# Mutating a minibinder against a rice NAC domain

A protein surface made largely of loops poses a mixed chemical problem. Its nonpolar side chains lie among charges and exposed backbone groups, so a binder must cover the former while compensating the latter for any water it displaces. The site studied here, on a NAC domain-containing protein from *Oryza sativa* subsp. *japonica*, was of this kind, with loops flanking a helix. All structures and binding effects described below were computed, and however plausible, they are predictions rather than measurements.

Target sequence: MECGGALQLPPGFRFHPTDDELVMYYLCRKCGGLPLAAPVIAEVDLYKFNPWDLPERAMGGEKEWYFFSPRDRKYPNGQRPNRAAGTGYWKATGADKPVGSPRAVAIKKALVFYAGKPPKGVKTNWIMHEYRLADVDRSAAARKLSKSSHNALRVSIYFF

Starting minibinder, 91 residues: LEFFNFFFEGGEEEFDEDENTLTITFNEDEDDEDSKIEIIFKLDPETGKVNIVVINHKTGQVLHFEISIEDLKENREEIEDFLERIIELMQ

Here is the predicted structure of the unmutated complex.
């Protein structure tokens, strides 16, 4: 018997989109106001929670979980270096990477969660990949309407 | 082993043994070829993983799941129920 009407993944079942799939079939559609295939990606205000509180808010998963989060209006390009969340902060690691072929339509950013206050926080095993739509196409007024309302997130935990 | 006696009401099944692929096709609107929804199961024999892709051709929606062949066999009824739910939500 399934839980009271909420969609849950069967045992061993992983929602496992590629980067391209996550961007093209979920993030673009979400920001464009188009219907999504199913509620397999929960919406969360990422910055209200420590990462260990996120798994119970997802539609399922074991070591990685997917969310939409409203785009930060103060930092629409994702340039915020330290992002307070819960009792710690997310810190970017490495360079942004384009997603999409043949032309990039989104930017992927990797972040690691630190417990405590910057710059003295303690690195945790929690990582996040943030996907935001890129404003790389200036071809038409319709592209101005593609200004993103949300980012997509993949939150993961590593074990040594 | 047996790539699977999945049973979905109203689905038309095609099995490609050479590709280890089972495709199940649902047509919700007989007059609209684009109303087709497909579930594609593909076994990767090197990893023992089954990729399950659900495609709504009218909307372009795609869901991609992965499960080990062992977990698929052990949880078949739950997976069938889940995929039927997905088909309902896509319609």
């Amino acid at each position: 018997m399934e839980c009271g009407g909420a969609l849950q993944l069967p045992p061993g079942f992983r929602f496992h989109p590629t980067d391209d799939e996550l961007v093209m079939y979920y993030l673009c559609r979400k920001c464009g106001g188009l219907p999504l295939a199913a509620p397999v990606i929960a919406e969360v205000d990422l910055y209200k929670f420590n990462p260990w509180d996120l798994p119970e808010r997802a539609m399922g998963g074991e070591k990685e979980w997917y969310f939409f989060s409203p785009r930060d209006r103060k930092y629409p390009n994702g340039q915020r270096p330290n992002r307070a969340a819960g009792t710690g902060y997310w810190k970017a690691t490495g360079a942004d990477k384009p997603v999409g072929s043949p032309r990039a339509v989104a930017i992927k950013k990797a972040l690691v969660f630190y417990a405590g206050k910057p710059p003295k926080g303690v690195k945790t095993n929690w990582i996040m990949h943030e996907y935001r739509l890129a404003d790389v196409d200036r071809s038409a007024a319709a592209r101005k309407l593609s200004k993103s309302s949300h980012n997509a997130l993949r939150v993961s935990i590593y074990f040594f | 082993l047996e790539f699977f006696n999945f049973f979905f009401e109203g689905g038309e099944e095609e099995f490609d043994e050479d590709e280890n692929t089972l495709t199940i096709t649902f047509n919700e609107d007989e007059d609209d070829e684009d109303s087709k929804i497909e579930i594609i199961f593909k076994l990767d024999p090197e990893t023992g993983k089954v990729n399950i892709v659900v495609i709504n051709h009218k909307t372009g929606q795609v869901l991609h799941f992965e499960i080990s062949i062992e977990d698929l066999k052990e949880n078949r009824e739950e997976i069938e129920d889940f995929l039927e739910r997905i088909i309902e939500l896509m319609q």

In the starting model, the binder's fifth strand ran alongside target Arg14 to His16, while its helix lay against the target loop from Leu7 to Phe13. Each round introduced mutations into the template, meaning the best design up to that point.

## Round 1: Glu66Pro + Asp71Arg + Phe82His

Glu66Pro + Asp71Arg + Phe82His was predicted to impair binding severely and was discarded. In the template, Glu66 on the fifth strand held target Arg14 through backbone hydrogen bonding and a salt bridge. On the helix, Asp71 touched target Gly12, and Phe82 covered target Leu7 to Pro10 and Phe13.

The variant could not be placed reliably. Proline lacks an amide hydrogen and histidine is more polar than phenylalanine, so both strand pairing and nonpolar packing may have suffered.

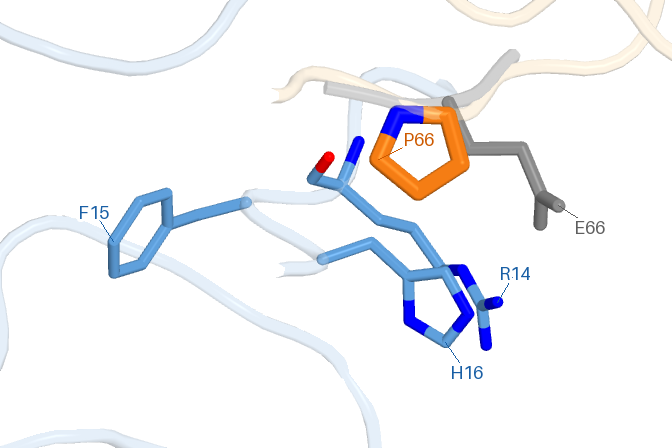
Glu66Pro, overlaid on the template's pose near target Arg14, Phe15 and His16, with the old side chain gray, the new one orange and target residues blue. These views use one predicted model apiece and draw its polar contacts as dashes; only those that persist from model to model count as bonds in the text.

## Round 2: Glu66Tyr + Leu89Lys

Predicted binding was impaired by Glu66Tyr + Leu89Lys, so the template stood. No dependable complex emerged, but tyrosine could not have supplied the negative charge that paired with target Arg14. Lysine also brought a charge to a helix position that had grazed the target's nonpolar Ala37, Ala38 and Pro39. Either mutation could have contributed.

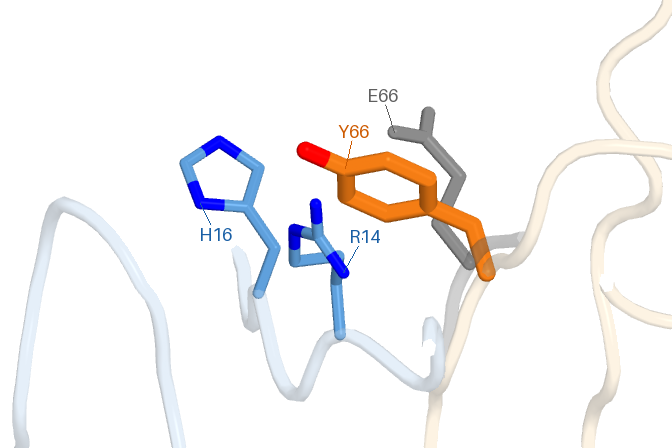
Glu66Tyr beside target Arg14 and His16.

## Round 3: Gln61Leu + Glu66Arg

The pair Gln61Leu + Glu66Arg was predicted to impair binding greatly and was dropped. Binder Gln61, early in the fifth strand, had hydrogen-bonded to the backbone of target Leu36, which a leucine side chain cannot do. Arginine reversed the charge facing target Arg14. Repulsion and a lost hydrogen bond were therefore plausible causes, although the variant's position was uncertain.

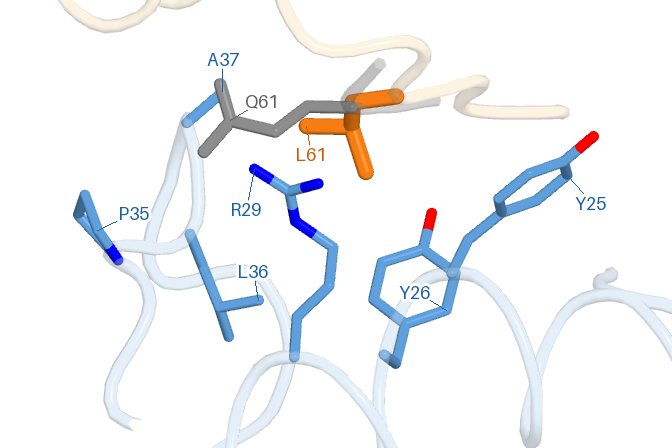
Gln61Leu among target Tyr25, Tyr26, Arg29 and Pro35 to Ala37.

## Round 4: Thr59Ile + Phe65His + Glu66Leu

Thr59Ile + Phe65His + Glu66Leu was rejected, as it was predicted to impair binding sharply. Binder Phe65 had projected from the strand into a hydrophobic patch formed by target Leu9, Phe13, Phe15 and Val40. Histidine probably suited this patch poorly, and leucine could not preserve the neighboring salt bridge. Binder Thr59, in a loop, had bonded to target Arg29 through its backbone, and without a trustworthy model the fate of that bond was unknown.

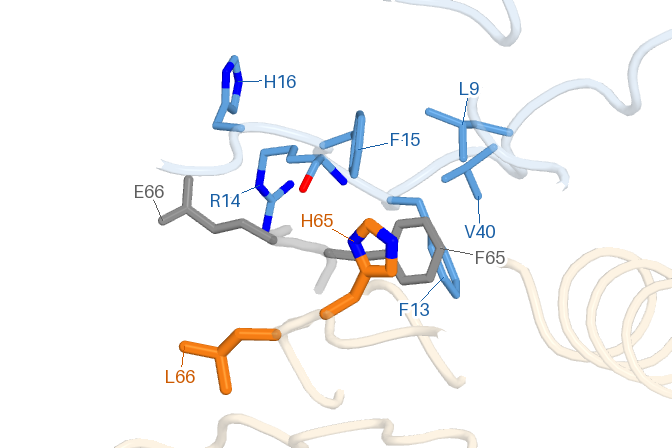
Phe65His + Glu66Leu with target Leu9, Phe13 to His16 and Val40.

## Round 5: Glu78His + Ile79Leu

The helix mutations Glu78His + Ile79Leu were predicted to impair binding and were not kept. Binder Glu78 had only brushed target Pro10, whereas Ile79 rested against both Pro10 and Phe13. Leucine is similarly hydrophobic but branches differently, so shape may have mattered. This remained conjecture, since the mutations came together and gave no clear binding geometry.

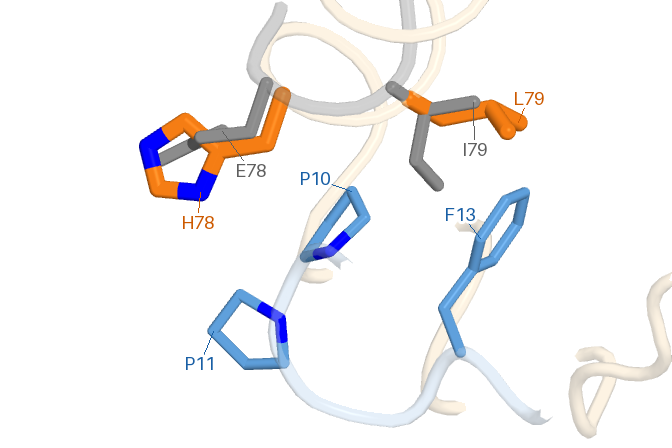
Glu78His + Ile79Leu near target Pro10, Pro11 and Phe13.

## Round 6: Asn75Arg + Leu89Glu

With Asn75Arg + Leu89Glu, computed binding was impaired, and the template was retained. Binder Asn75 had lain against target Pro11, and Leu89 at the fringe of target Ala37 to Pro39. Both replacements introduced charge near nonpolar surface, which may have been unfavorable, but the complex was too uncertain to show this.

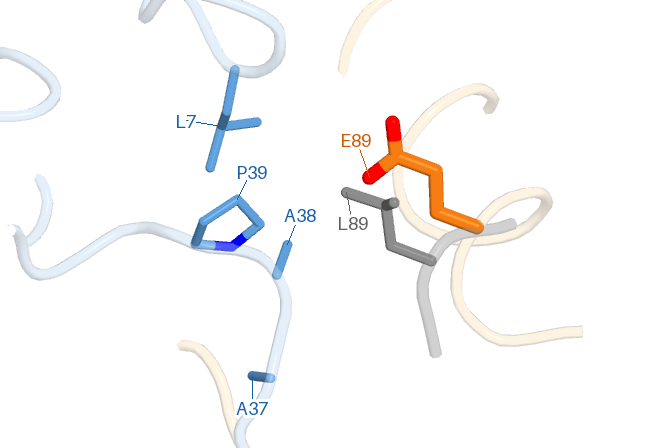
Leu89Glu with target Leu7, Ala37, Ala38 and Pro39.

## Round 7: His64Phe + Leu89Gln

His64Phe + Leu89Gln was predicted to leave binding essentially unchanged and was not adopted. Binder His64 had paired with the backbone of target His16 and hydrogen-bonded to target Glu21. Phenylalanine gave up those bonds and leaned on Glu21, Tyr25 and Tyr26 of the target helix, so aromatic packing perhaps offset the polar losses. Binder Gln89 remained peripheral, just reaching target Ala38.

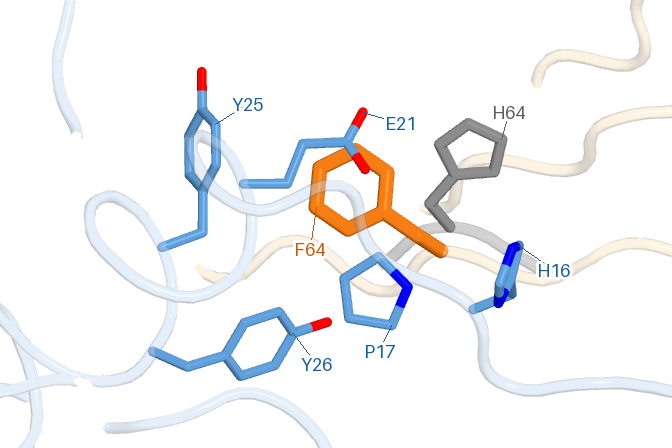
His64Phe amid target His16, Pro17, Glu21, Tyr25 and Tyr26.

## Round 8: Ile52Met + Gln61Val + Met90Ile

Together, Ile52Met + Gln61Val + Met90Ile were predicted to impair binding and were set aside. Binder Ile52, on the fourth strand, had contacted target Phe13, while Met90 scarcely met target Ala37. Valine, like leucine earlier, could not replace the hydrogen bond from binder Gln61 to target Leu36, and methionine may have fitted less well against Phe13. No reliable structure was available to separate these possibilities.

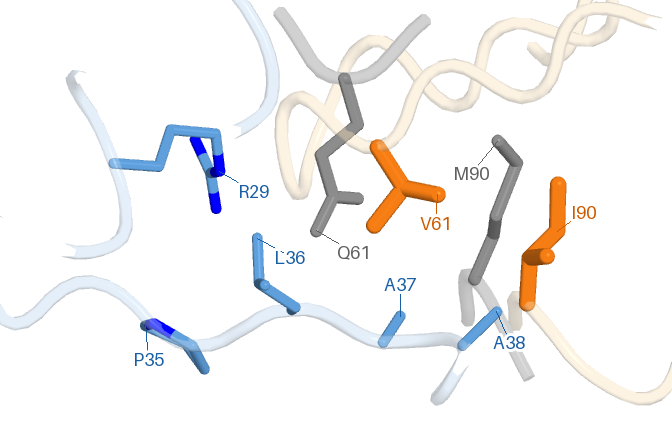
Gln61Val + Met90Ile near target Arg29 and Pro35 to Ala38.

## Round 9: Gln61Glu + Asn75Tyr

Gln61Glu + Asn75Tyr was predicted to improve binding greatly and became the template. Binder Glu61 still lay against target Leu36 but now hydrogen-bonded to the backbone of Ala37 and Ala38. A carboxylate is a good acceptor for exposed backbone amides, which may explain its fit to this loop. Binder Tyr75 kept the contact with target Pro11, offering an aromatic face of the kind that proline rings often favor.

Nearby, binder Thr59 gained contact with target Pro35, while His64 lost its backbone pairing with target His16. Neither mutation could be credited alone.

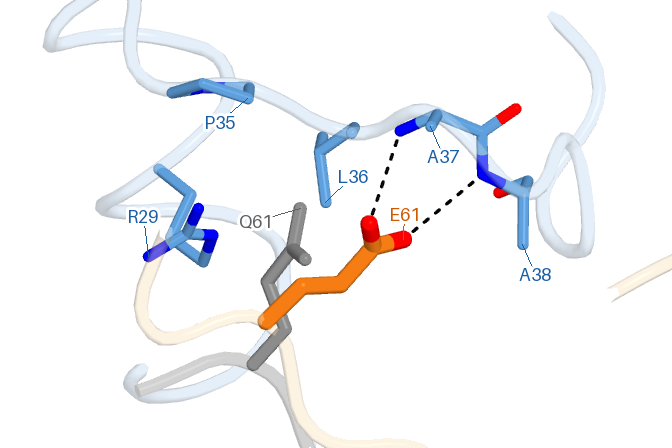
Gln61Glu beside target Arg29 and Pro35 to Ala38.

## Round 10: Gly60Val + Glu61Arg

On this template, Gly60Val + Glu61Arg was predicted to impair binding and was discarded. Binder Arg61 touched target Ala37 but lost glutamate's hydrogen bonds to the loop backbone, and it brought positive charge close to target Arg29. These changes seemed the likelier cause, because binder Val60, like the glycine before it, made only glancing contact with Arg29.

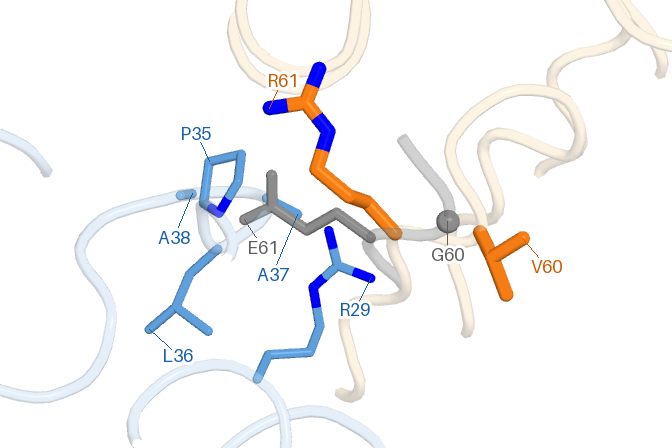
Gly60Val + Glu61Arg with target Arg29 and Pro35 to Ala38.

## Round 11: Val62Ala + Ile67Val

Binding was predicted to improve with Val62Ala + Ile67Val, and both mutations were carried forward. The smaller strand residues kept their predecessors' contacts: Ala62 met target Tyr25 and bonded through its backbone to Tyr26, while Val67 covered target Gly12 and Phe13.

Between them, binder His64 regained backbone pairing with target His16 and settled against Pro17 and Glu21, though it lost its hydrogen bond to the latter. Trimming the side chains may have let the strand seat more comfortably.

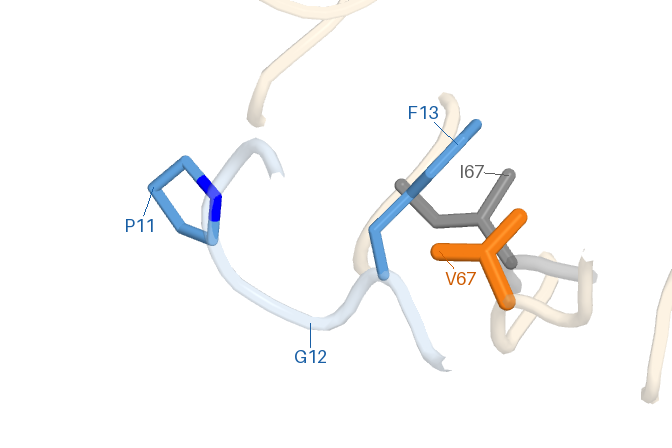
Ile67Val next to target Pro11, Gly12 and Phe13.

## Round 12: Asn51Lys + Ile52Val + Glu78Ser

Asn51Lys + Ile52Val + Glu78Ser was predicted to improve binding and entered the template. On the fourth strand, Asn51 had lacked a steady partner, whereas Lys51 formed a salt bridge with target Glu21. Binder Val52 stayed against target Phe13, which binder Leu83 now also reached, and Ser78 remained at the margin of target Pro10 and Pro11. The new ion pair was the most evident explanation, although its effect was not isolated.

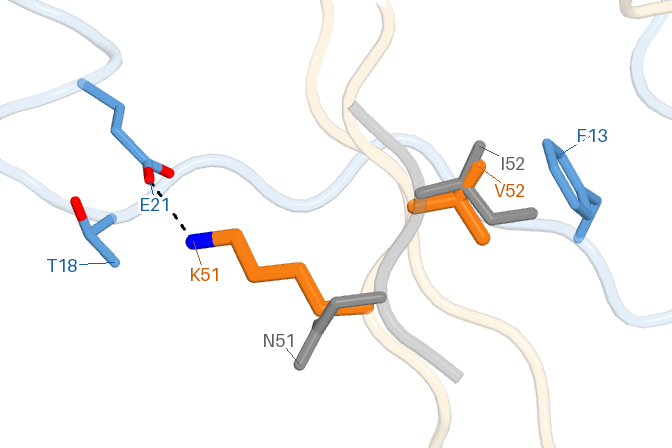
Asn51Lys + Ile52Val with target Phe13, Thr18 and Glu21.

## Round 13: Leu63Tyr + Ser78Thr

Leu63Tyr + Ser78Thr made little difference to predicted binding, so the template stayed. Binder Tyr63 preserved leucine's packing with target Tyr26, Ala38 and Val40 and added hydrogen bonds to the backbone of Ala37 and Ala38. Thr78 made firmer contact with target Pro10, while binder Glu61 slipped off target Leu36. The contacts did not make clear why the added bonds brought no net benefit.

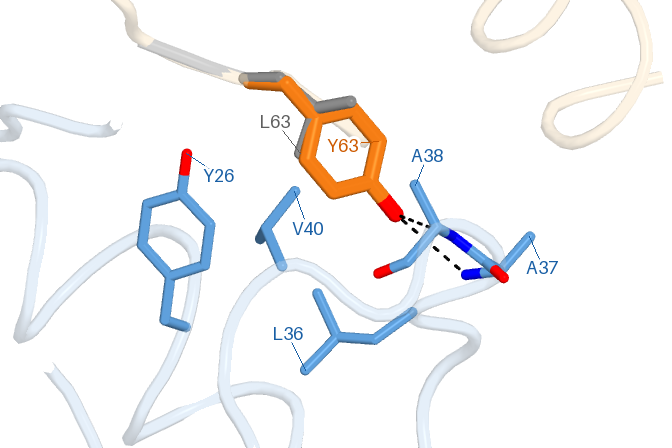
Leu63Tyr among target Tyr26, Leu36 to Ala38 and Val40.

## Round 14: Phe65Ile + Glu66Trp + Ile79Val

The combination Phe65Ile + Glu66Trp + Ile79Val was predicted to impair binding and was dropped. Binder Ile65 remained in the hydrophobic patch but no longer reached target Val40. Trp66 kept the backbone pairing with target Arg14 without the salt bridge, and Val79 still met target Pro10 and Phe13. Binder Val52 and Leu63 also lost contact with target Phe13 and Tyr26, respectively. Looser packing and the missing charge probably both contributed.

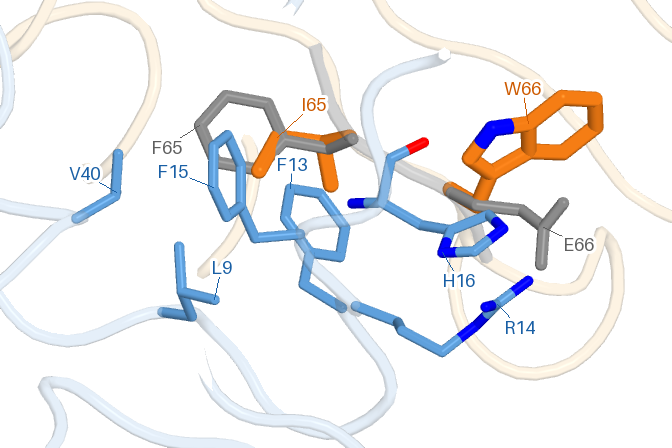
Phe65Ile + Glu66Trp beside target Leu9, Phe13 to His16 and Val40.

## Round 15: Lys51Asp + Gly60Met + Glu66Asn

For Lys51Asp + Gly60Met + Glu66Asn, the prediction was severely impaired binding, and the template was kept. The variant had no well-defined placement, but it lacked the charges that had paired with target Glu21 and Arg14, and binder Asp51 may have repelled Glu21. Methionine added bulk where binder Gly60 had skirted target Tyr25 and Arg29, with unknown effect.

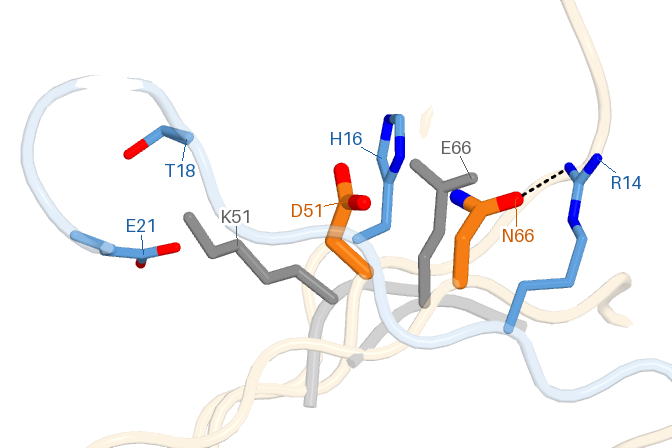
Lys51Asp + Glu66Asn near target Arg14, His16, Thr18 and Glu21.

## Round 16: Lys51Tyr + Phe65Lys

Lys51Tyr + Phe65Lys was predicted to impair binding greatly and was rejected. Tyrosine removed the charge facing target Glu21, while lysine introduced one where phenylalanine had nestled among target Leu9, Phe13, Phe15 and Val40. The cost of burying an unpaired charge was a likely reason, though no credible complex was obtained.

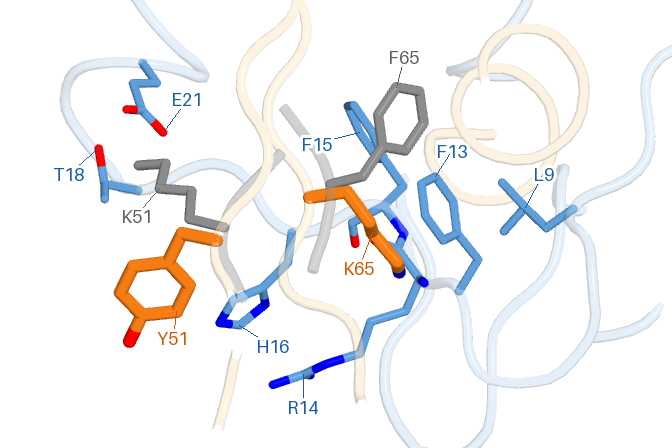
Lys51Tyr + Phe65Lys, overlaid on the template's pose, with target Leu9, Phe13 to His16, Thr18 and Glu21.

## The resulting design

The best design overall came from round 12. It carried Asn51Lys + Ile52Val + Gln61Glu + Val62Ala + Ile67Val + Asn75Tyr + Glu78Ser, which together were predicted to improve binding greatly over the start, and its interface was modelled with confidence.

Final sequence: LEFFNFFFEGGEEEFDEDENTLTITFNEDEDDEDSKIEIIFKLDPETGKVKVVVINHKTGEALHFEVSIEDLKEYRESIEDFLERIIELMQ

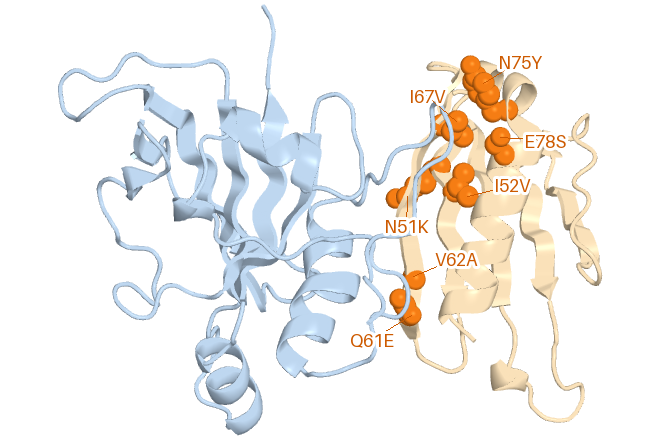
The whole final complex, with the target pale blue, the binder pale orange and side chains that differ from the start as orange spheres.

## What the target wants from a binder

The predictions favored a strand paired with the backbone of target Arg14 and His16, supported by nonpolar packing around target Phe13. Binder Phe65 sat at the center, with Val52, Val67, Ile79, Phe82 and Leu83 around it and Tyr75 against target Pro11. Compact side chains were favored at binder positions 52, 62 and 67, while positions 63 and 64 tolerated tyrosine and phenylalanine, respectively.

Around this core, the preferred designs placed lysine at 51 opposite target Glu21, glutamate at 61 by the backbone of target Ala37, and glutamate at 66 opposite target Arg14. Because mutations were always combined, each preference is an inference. Within that limit, the predictions argued against polar, charged or smaller residues at 65, nonpolar or positive residues at 61, reshaping Ile79, and removing or reversing the charges at 51 and 66.